# An antibody Fv against Immunity protein 7

The target was Immunity protein 7 from Paenibacillus, or possibly one domain of it. Its site combined a helical face of aromatic, aliphatic and polar side chains with neighbouring strands and loops rich in charged residues.

Target sequence: MFEFHGWATVHESTTEADAGNLDLIAKNIQNFVANLHWDSGLLKVYPANGAYHLSVGGLLNRKGTEAEEIIKLFQFIAQQAPGSYGLLYTRDDEDIEGFDNEFRVFILARGRIEHKKDAFLSPFVPIVEDE

Starting Fv: VH: QVQLQQWGAGLLKPSETLSLTCAVYGGDIDFYYWSWIRQPPGKGLEWIGEINYRGSTNYNPSLKSRVTMSVDTSKNQFSLKVSSVTAADTAVYFCARSLDEVAYFEVWGKGTTVTVSS VL: QSVLTQPPSASGTPGQRVSISCSGSSSNIGKHYVWWYQQLPGTAPKLLIFFNQYRPSGVPDRFSGSKSGTSASLAISGLRSEDEADYYCAAGDSGGRTAVFGTGTKVTVL

A model of the two together, with the target as the first chain:
């Protein structure tokens, strides 16, 4: 099982002095998304409050190409729109490197993707009966 | 901000082993690929190899017999060794980070000049 | 030994268009994304084009990239004196976890 949950707010620049290119950047993101051939889970890009918003989520039987494509999408946003910020949580319960009970977090900020271990739900995914 | 700081011996004699270290600041070494790239004086870039945080490596086939890379996650550092150096190994050596695409070098060190005396 | 072949030099006068070819094979450019790096004298390379054709924020729109088959191209329109630099293409090779650089092109502004 492979699950992913993520979002981003798309902003052109890390400063208040945007160059007015946000609509072109959004078009480039939409074109990149169209080329991913995405056919499972949620992937939406839409305008909101003078910015654009990305929402992604899914629960797949196994880790597939969507895992790499989601990371590439966040890297694309980082390079195109360095004012953007967001989070992407992933978990692979078939992880062969010992991270099968652990969320991996990708942090979109300041024109980059940073990868960290999740501090909140890892290393144990809680169950209701653990009281 | 992630930054790479690199150091190592800058002057070597033929047959010695080149040894360079790159330290990662403002970020974690986990989950990334870490590359070494070199540039002889007046010449182009040559990718040497990469290592991930678990020690898995991929080397340039033309250099593979002489190259060893290592990672020390406790120090947030990775290192390059090139054995049996000659004057042809004289170059500026850069460390760099990538995530999922090997040729997508997001962050670069400033370079370390290594000279092999003739 | 895998390398991507570029012309060793290219030149133009201010305002002209300069194109730089990057020739590879089915094991690299044919299967993998192409990246372009600009290297100003005495500095580390800087990303210029990513995912074949896209510009990072801050790269002028007079830089454009393209890929067709096993070849790629970088174009500089409206050439300016600050474009005088070395330019390298790069791609993954084989299974995608080895990298190759192009041979490099020195662009001179006359």

All structures and effects on binding described here were a model's predictions, plausible but never measured. Numbering runs sequentially along each chain and follows no antibody scheme.

In the starting design, the first lead, light-chain aromatics lay against the target's helical face around Phe76. The heavy-chain CDR-H3 loop reached target Ile71, Lys72, Gln75 and Gln79, while CDR-H1 met the target strand from Ile113 to Lys117.

## Trial 1: light-chain tyrosine 54 to isoleucine and arginine 55 to tyrosine

With the starting design as the baseline, these swaps sharply lowered predicted affinity and were discarded. In CDR-L2, Tyr54 had rested on target Phe76, and the Arg55 backbone had hydrogen-bonded to target Gln80. The variant could not be placed reliably, and neither swap could be blamed alone.

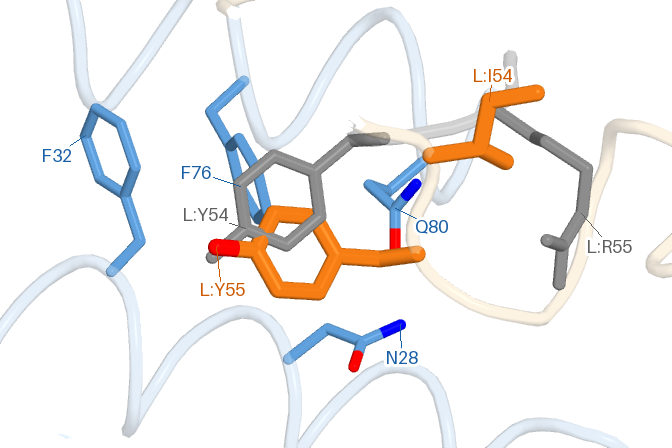
Light-chain tyrosine 54 to isoleucine and arginine 55 to tyrosine, overlaid on the earlier pose, with old side chains gray, new ones orange, and target Asn28, Phe32, Phe76 and Gln80 blue. Throughout, dashed lines are the polar contacts of just the one model drawn; only those that persist from model to model count as bonds in the text.

## Trial 2: light-chain phenylalanine 50 to asparagine

This swap yielded a binder predicted to grip far less firmly than the current lead, which stayed. Framework residue Phe50 had lain against target Phe76 and Gln79. No dependable pose emerged, but a small polar amide would presumably cover that surface poorly.

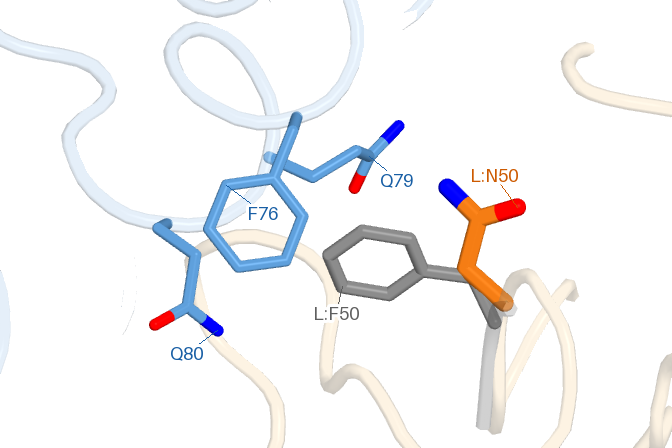
Light-chain phenylalanine 50 to asparagine, overlaid on the earlier pose beside target Phe76, Gln79 and Gln80.

## Trial 3: heavy-chain valine 107 to leucine and light-chain phenylalanine 51 to asparagine

The pair gave a much poorer predicted binder than the current lead and was dropped. Light-chain Phe51, in CDR-L2, had contacted target Phe32, Lys72 and Phe76, whereas heavy-chain Val107, in CDR-H3, only grazed target Arg112. Lost aromatic packing was a plausible cause, though the swaps were not separated and the new pose was uncertain.

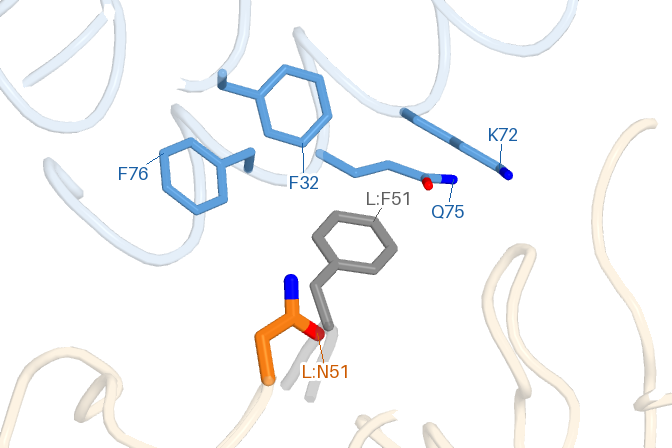
Light-chain phenylalanine 51 to asparagine, with target Phe32, Lys72, Gln75 and Phe76.

## Trial 4: heavy-chain phenylalanine 31 to threonine and tyrosine 32 to histidine

Set against the current lead, this variant's computed affinity came out behind, and it was not kept. In CDR-H1, Phe31 had nestled among target Phe99, Arg104, His115, Lys116 and Lys117. Its neighbour Tyr32 had hydrogen-bonded to target Glu114 and the backbone of Ile113 and His115. Both side chains shrank, but without a trustworthy pose their shares of the loss remained unknown.

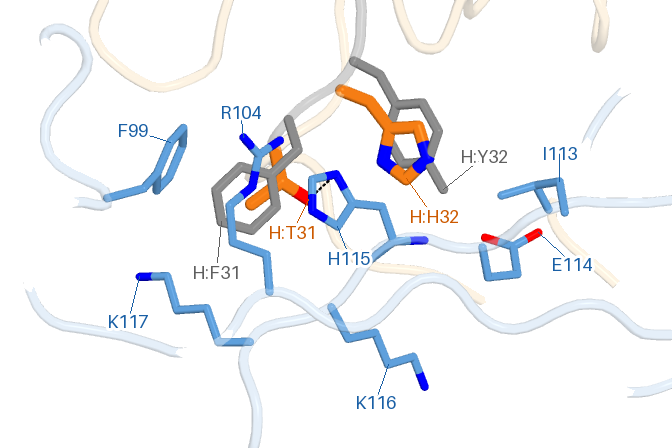
Heavy-chain phenylalanine 31 to threonine and tyrosine 32 to histidine, with target Phe99, Arg104 and Ile113 through Lys117.

## Trial 5: heavy-chain alanine 103 to aspartate

With this swap, predicted affinity rose, and the variant became the current lead. Ala103 in CDR-H3 had made no lasting contact, while aspartate hydrogen-bonded to target Gln75, whose amide is a natural donor to a carboxylate. Heavy-chain Asp100 gave up its own bond to that glutamine, and heavy-chain Phe31 and Glu101 lost packing against target Arg104 and Lys72, respectively. Position 103 may have offered the better approach to the glutamine.

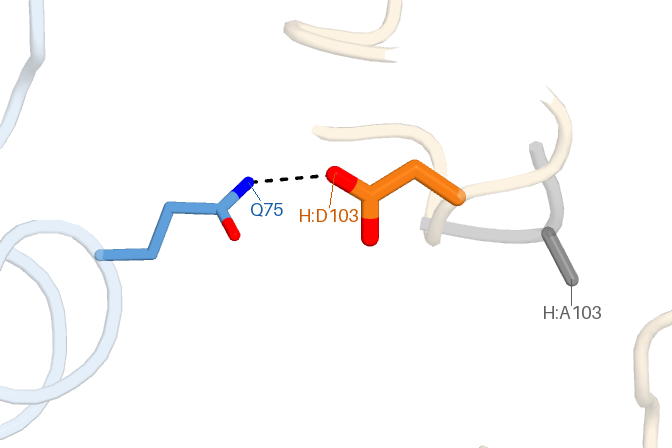
Heavy-chain alanine 103 to aspartate beside target Gln75, with the old binder overlaid on the new pose.

## Trial 6: light-chain phenylalanine 50 to leucine

Modelled binding stayed about level, and phenylalanine was retained. Leucine touched target Phe76 and Gln79 as the ring had. Taken with the asparagine result, this suggested that the position needed hydrophobic packing more than aromaticity.

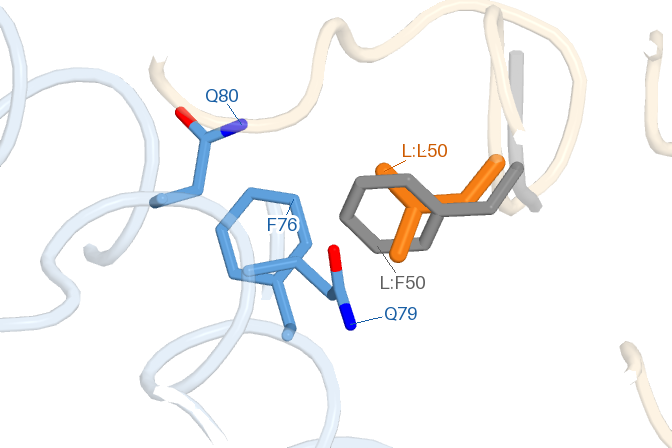
Light-chain phenylalanine 50 to leucine, with target Phe76, Gln79 and Gln80.

## Trial 7: heavy-chain tyrosine 53 to arginine

This CDR-H2 swap kept predicted affinity near the current lead's baseline and was not adopted. Arginine preserved the packing against target Phe99 and added a hydrogen bond to the target Glu97 backbone. That bond perhaps only repaid the cost of stripping water from a charged group.

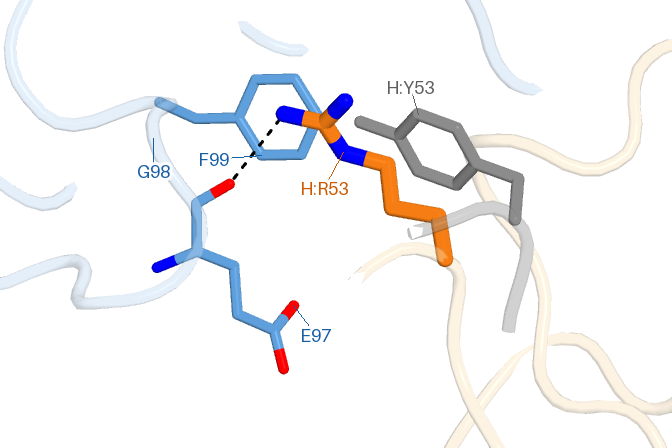
Heavy-chain tyrosine 53 to arginine, with target Glu97, Gly98 and Phe99.

## Trial 8: heavy-chain tyrosine 32 to leucine and light-chain threonine 98 to serine

These swaps yielded a binder expected to grip about as firmly as the current lead, which stood. Heavy-chain Leu32 merely brushed target His115, giving up tyrosine's bonds to the strand backbone and its packing against target Glu114. Heavy-chain Asn52 also lost a hydrogen bond to target Glu97. Light-chain position 98, in CDR-L3, had no stable contact either way. The tyrosine's bonds therefore appeared dispensable.

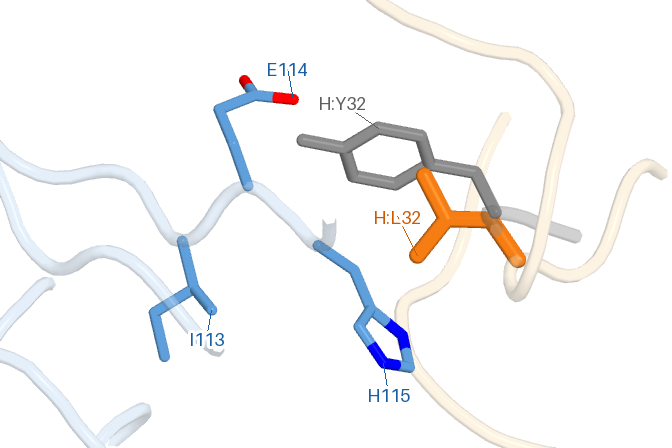
Heavy-chain tyrosine 32 to leucine, with target Ile113, Glu114 and His115.

## Trial 9: heavy-chain tyrosine 32 to glutamine

Set against the current lead, computed affinity came out roughly even, so tyrosine stayed. Glutamine exchanged the old contacts for a hydrogen bond to target Glu114, while heavy-chain Phe31 and Asn52 let go of target Phe99 and Glu97, respectively. Position 32 again seemed tolerant.

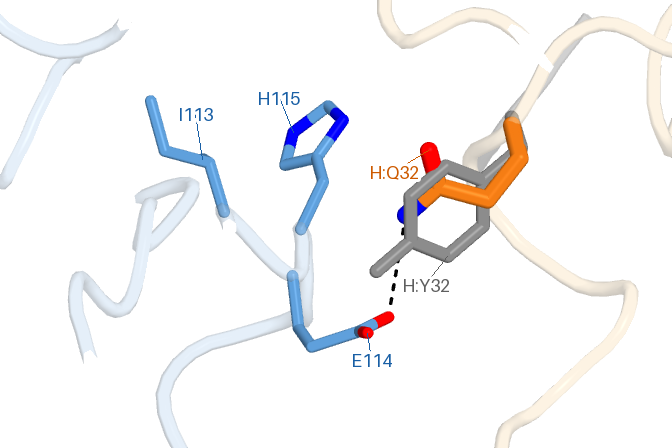
Heavy-chain tyrosine 32 to glutamine, with target Ile113, Glu114 and His115.

## Trial 10: heavy-chain aspartate 103 to asparagine

With this swap, predicted affinity fell steeply, and aspartate was kept. Asp103 had bonded to target Gln75, but the variant had no reliable placement. Since asparagine is similar in shape and can also hydrogen-bond, the negative charge itself probably mattered.

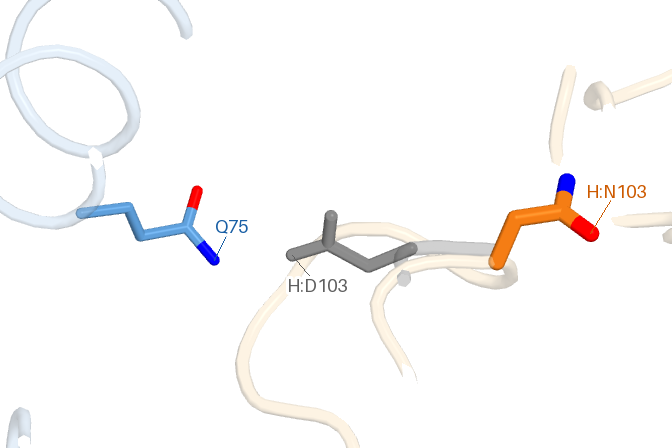
Heavy-chain aspartate 103 to asparagine, overlaid on the earlier pose beside target Gln75.

## Trial 11: heavy-chain tyrosine 32 to leucine and valine 102 to tyrosine

Given these swaps, modelled binding rose, and both entered the current lead. Leu32 lost tyrosine's backbone bonds and only skimmed target Glu114 and His115, while CDR-H3 position 102 made no persistent contact before or after. Elsewhere, heavy-chain Asp28 gained a salt bridge to target Lys116. Leucine's earlier neutral showing hinted at a role for Tyr102 or the combination, but contacts at the swapped positions did not explain the gain.

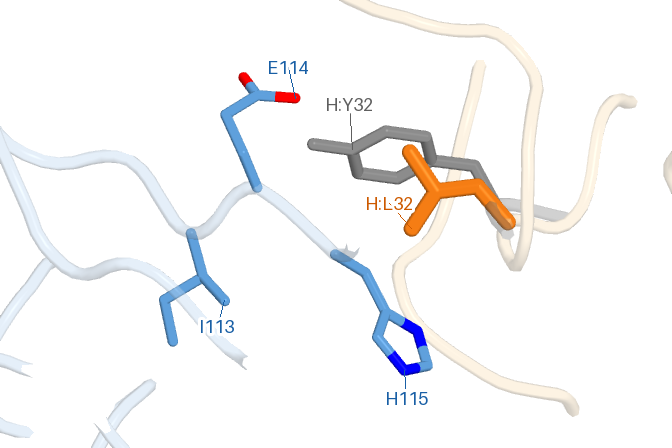
Heavy-chain tyrosine 32 to leucine, beside target Ile113, Glu114 and His115.

## Trial 12: heavy-chain aspartate 100 to leucine

Predicted binding rose over the current lead, and the swap was carried forward. Asp100 in CDR-H3 had been left without a regular partner, whereas leucine settled against target Ile71. Replacing an idle charge with a nonpolar contact apparently outweighed a lost hydrogen bond between light-chain Tyr33 and target Glu69.

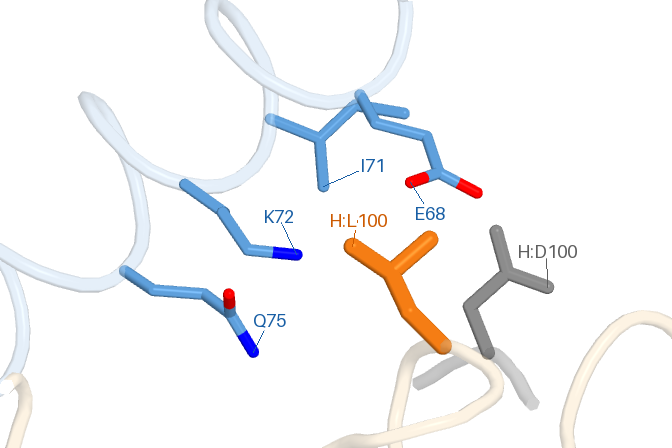
Heavy-chain aspartate 100 to leucine, with target Glu68, Ile71, Lys72 and Gln75.

## Trial 13: light-chain phenylalanine 50 to tryptophan

Relative to the current lead, this swap greatly lowered predicted affinity and was rejected. Tryptophan still met target Phe76 and Gln79, but touched Gln75 in place of Gln80. Heavy-chain Asp103 traded its bond to target Gln75 for a salt bridge to Lys72, and heavy-chain Tyr104 lost packing against target Gln79. Heavy-chain Leu100 did reach target Glu68, and heavy-chain Arg97 escaped the like charge of target Arg112. Even so, the larger ring probably crowded the arrangement around the glutamines.

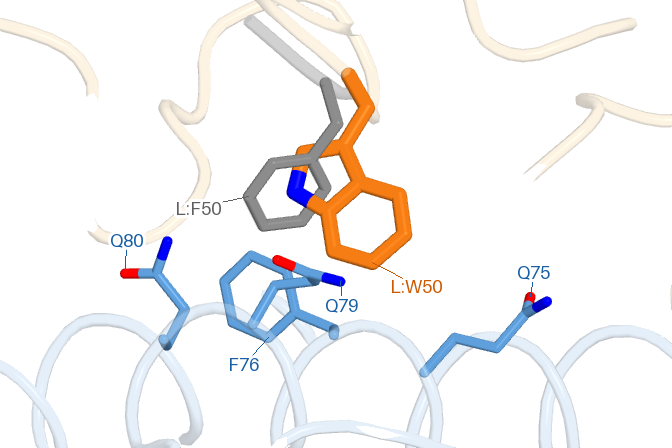
Light-chain phenylalanine 50 to tryptophan, with target Gln75, Phe76, Gln79 and Gln80.

## Trial 14: heavy-chain aspartate 28 to arginine

This swap yielded a binder predicted to grip less firmly than the current lead, and was set aside. Reversing the CDR-H1 charge removed the salt bridge to target Lys116, and heavy-chain Phe31 lost its packing there and its backbone bond to target His115. These losses seemingly outweighed new contacts from heavy-chain Val2 to target Arg112 and Glu114, and from heavy-chain Leu100 to target Glu68, as well as the separation of heavy-chain Arg97 from target Arg112.

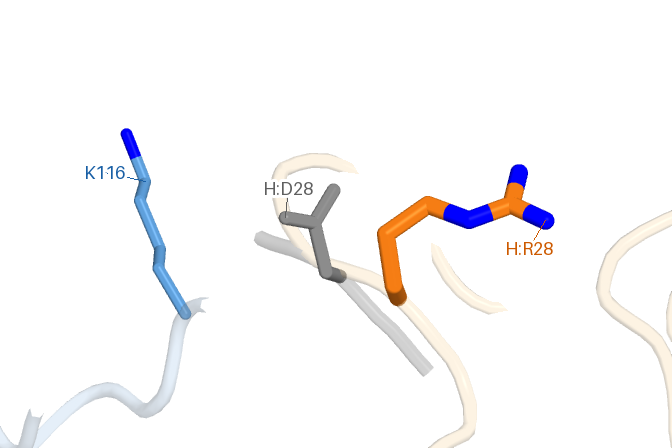
Heavy-chain aspartate 28 to arginine, with target Lys116.

## The final design and the target's preferences

The best design came from trial 12 and carried heavy-chain Leu32, Leu100, Tyr102 and Asp103. It was predicted to bind far better than the start, with moderate confidence in its modelled interface.

Final Fv: VH: QVQLQQWGAGLLKPSETLSLTCAVYGGDIDFLYWSWIRQPPGKGLEWIGEINYRGSTNYNPSLKSRVTMSVDTSKNQFSLKVSSVTAADTAVYFCARSLLEYDYFEVWGKGTTVTVSS VL: QSVLTQPPSASGTPGQRVSISCSGSSSNIGKHYVWWYQQLPGTAPKLLIFFNQYRPSGVPDRFSGSKSGTSASLAISGLRSEDEADYYCAAGDSGGRTAVFGTGTKVTVL

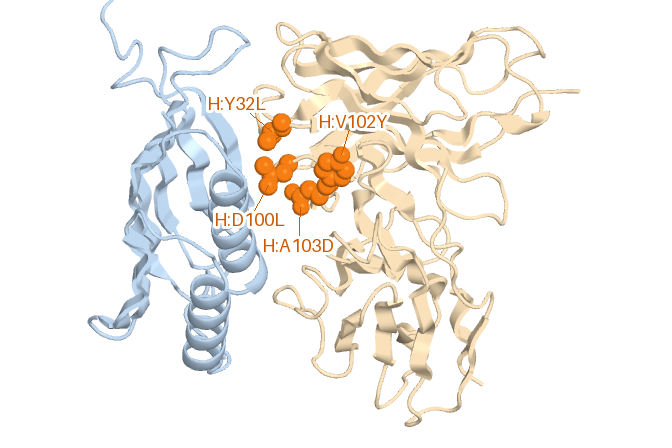
The final complex, with the target pale blue, the binder pale orange and side chains that differ from the start as orange spheres.

On the helical face, the predictions favored hydrophobic cover for target Phe76. Light-chain position 50 accepted phenylalanine or leucine, flanked by Phe51 and Tyr54, whose replacements were tested only in paired swaps. They also favored heavy-chain leucine at 100, joining Leu99 against target Ile71, and aspartate at 103 facing target Gln75.

Along the strand, they favored an acidic heavy-chain residue 28 opposite target Lys116 and, less certainly, the ring of heavy-chain Phe31. Heavy-chain positions 32 and 53 allowed some variety. The choices to avoid were a small polar or oversized side chain at light-chain 50, a neutral amide at heavy-chain 103, and a positive charge at heavy-chain 28.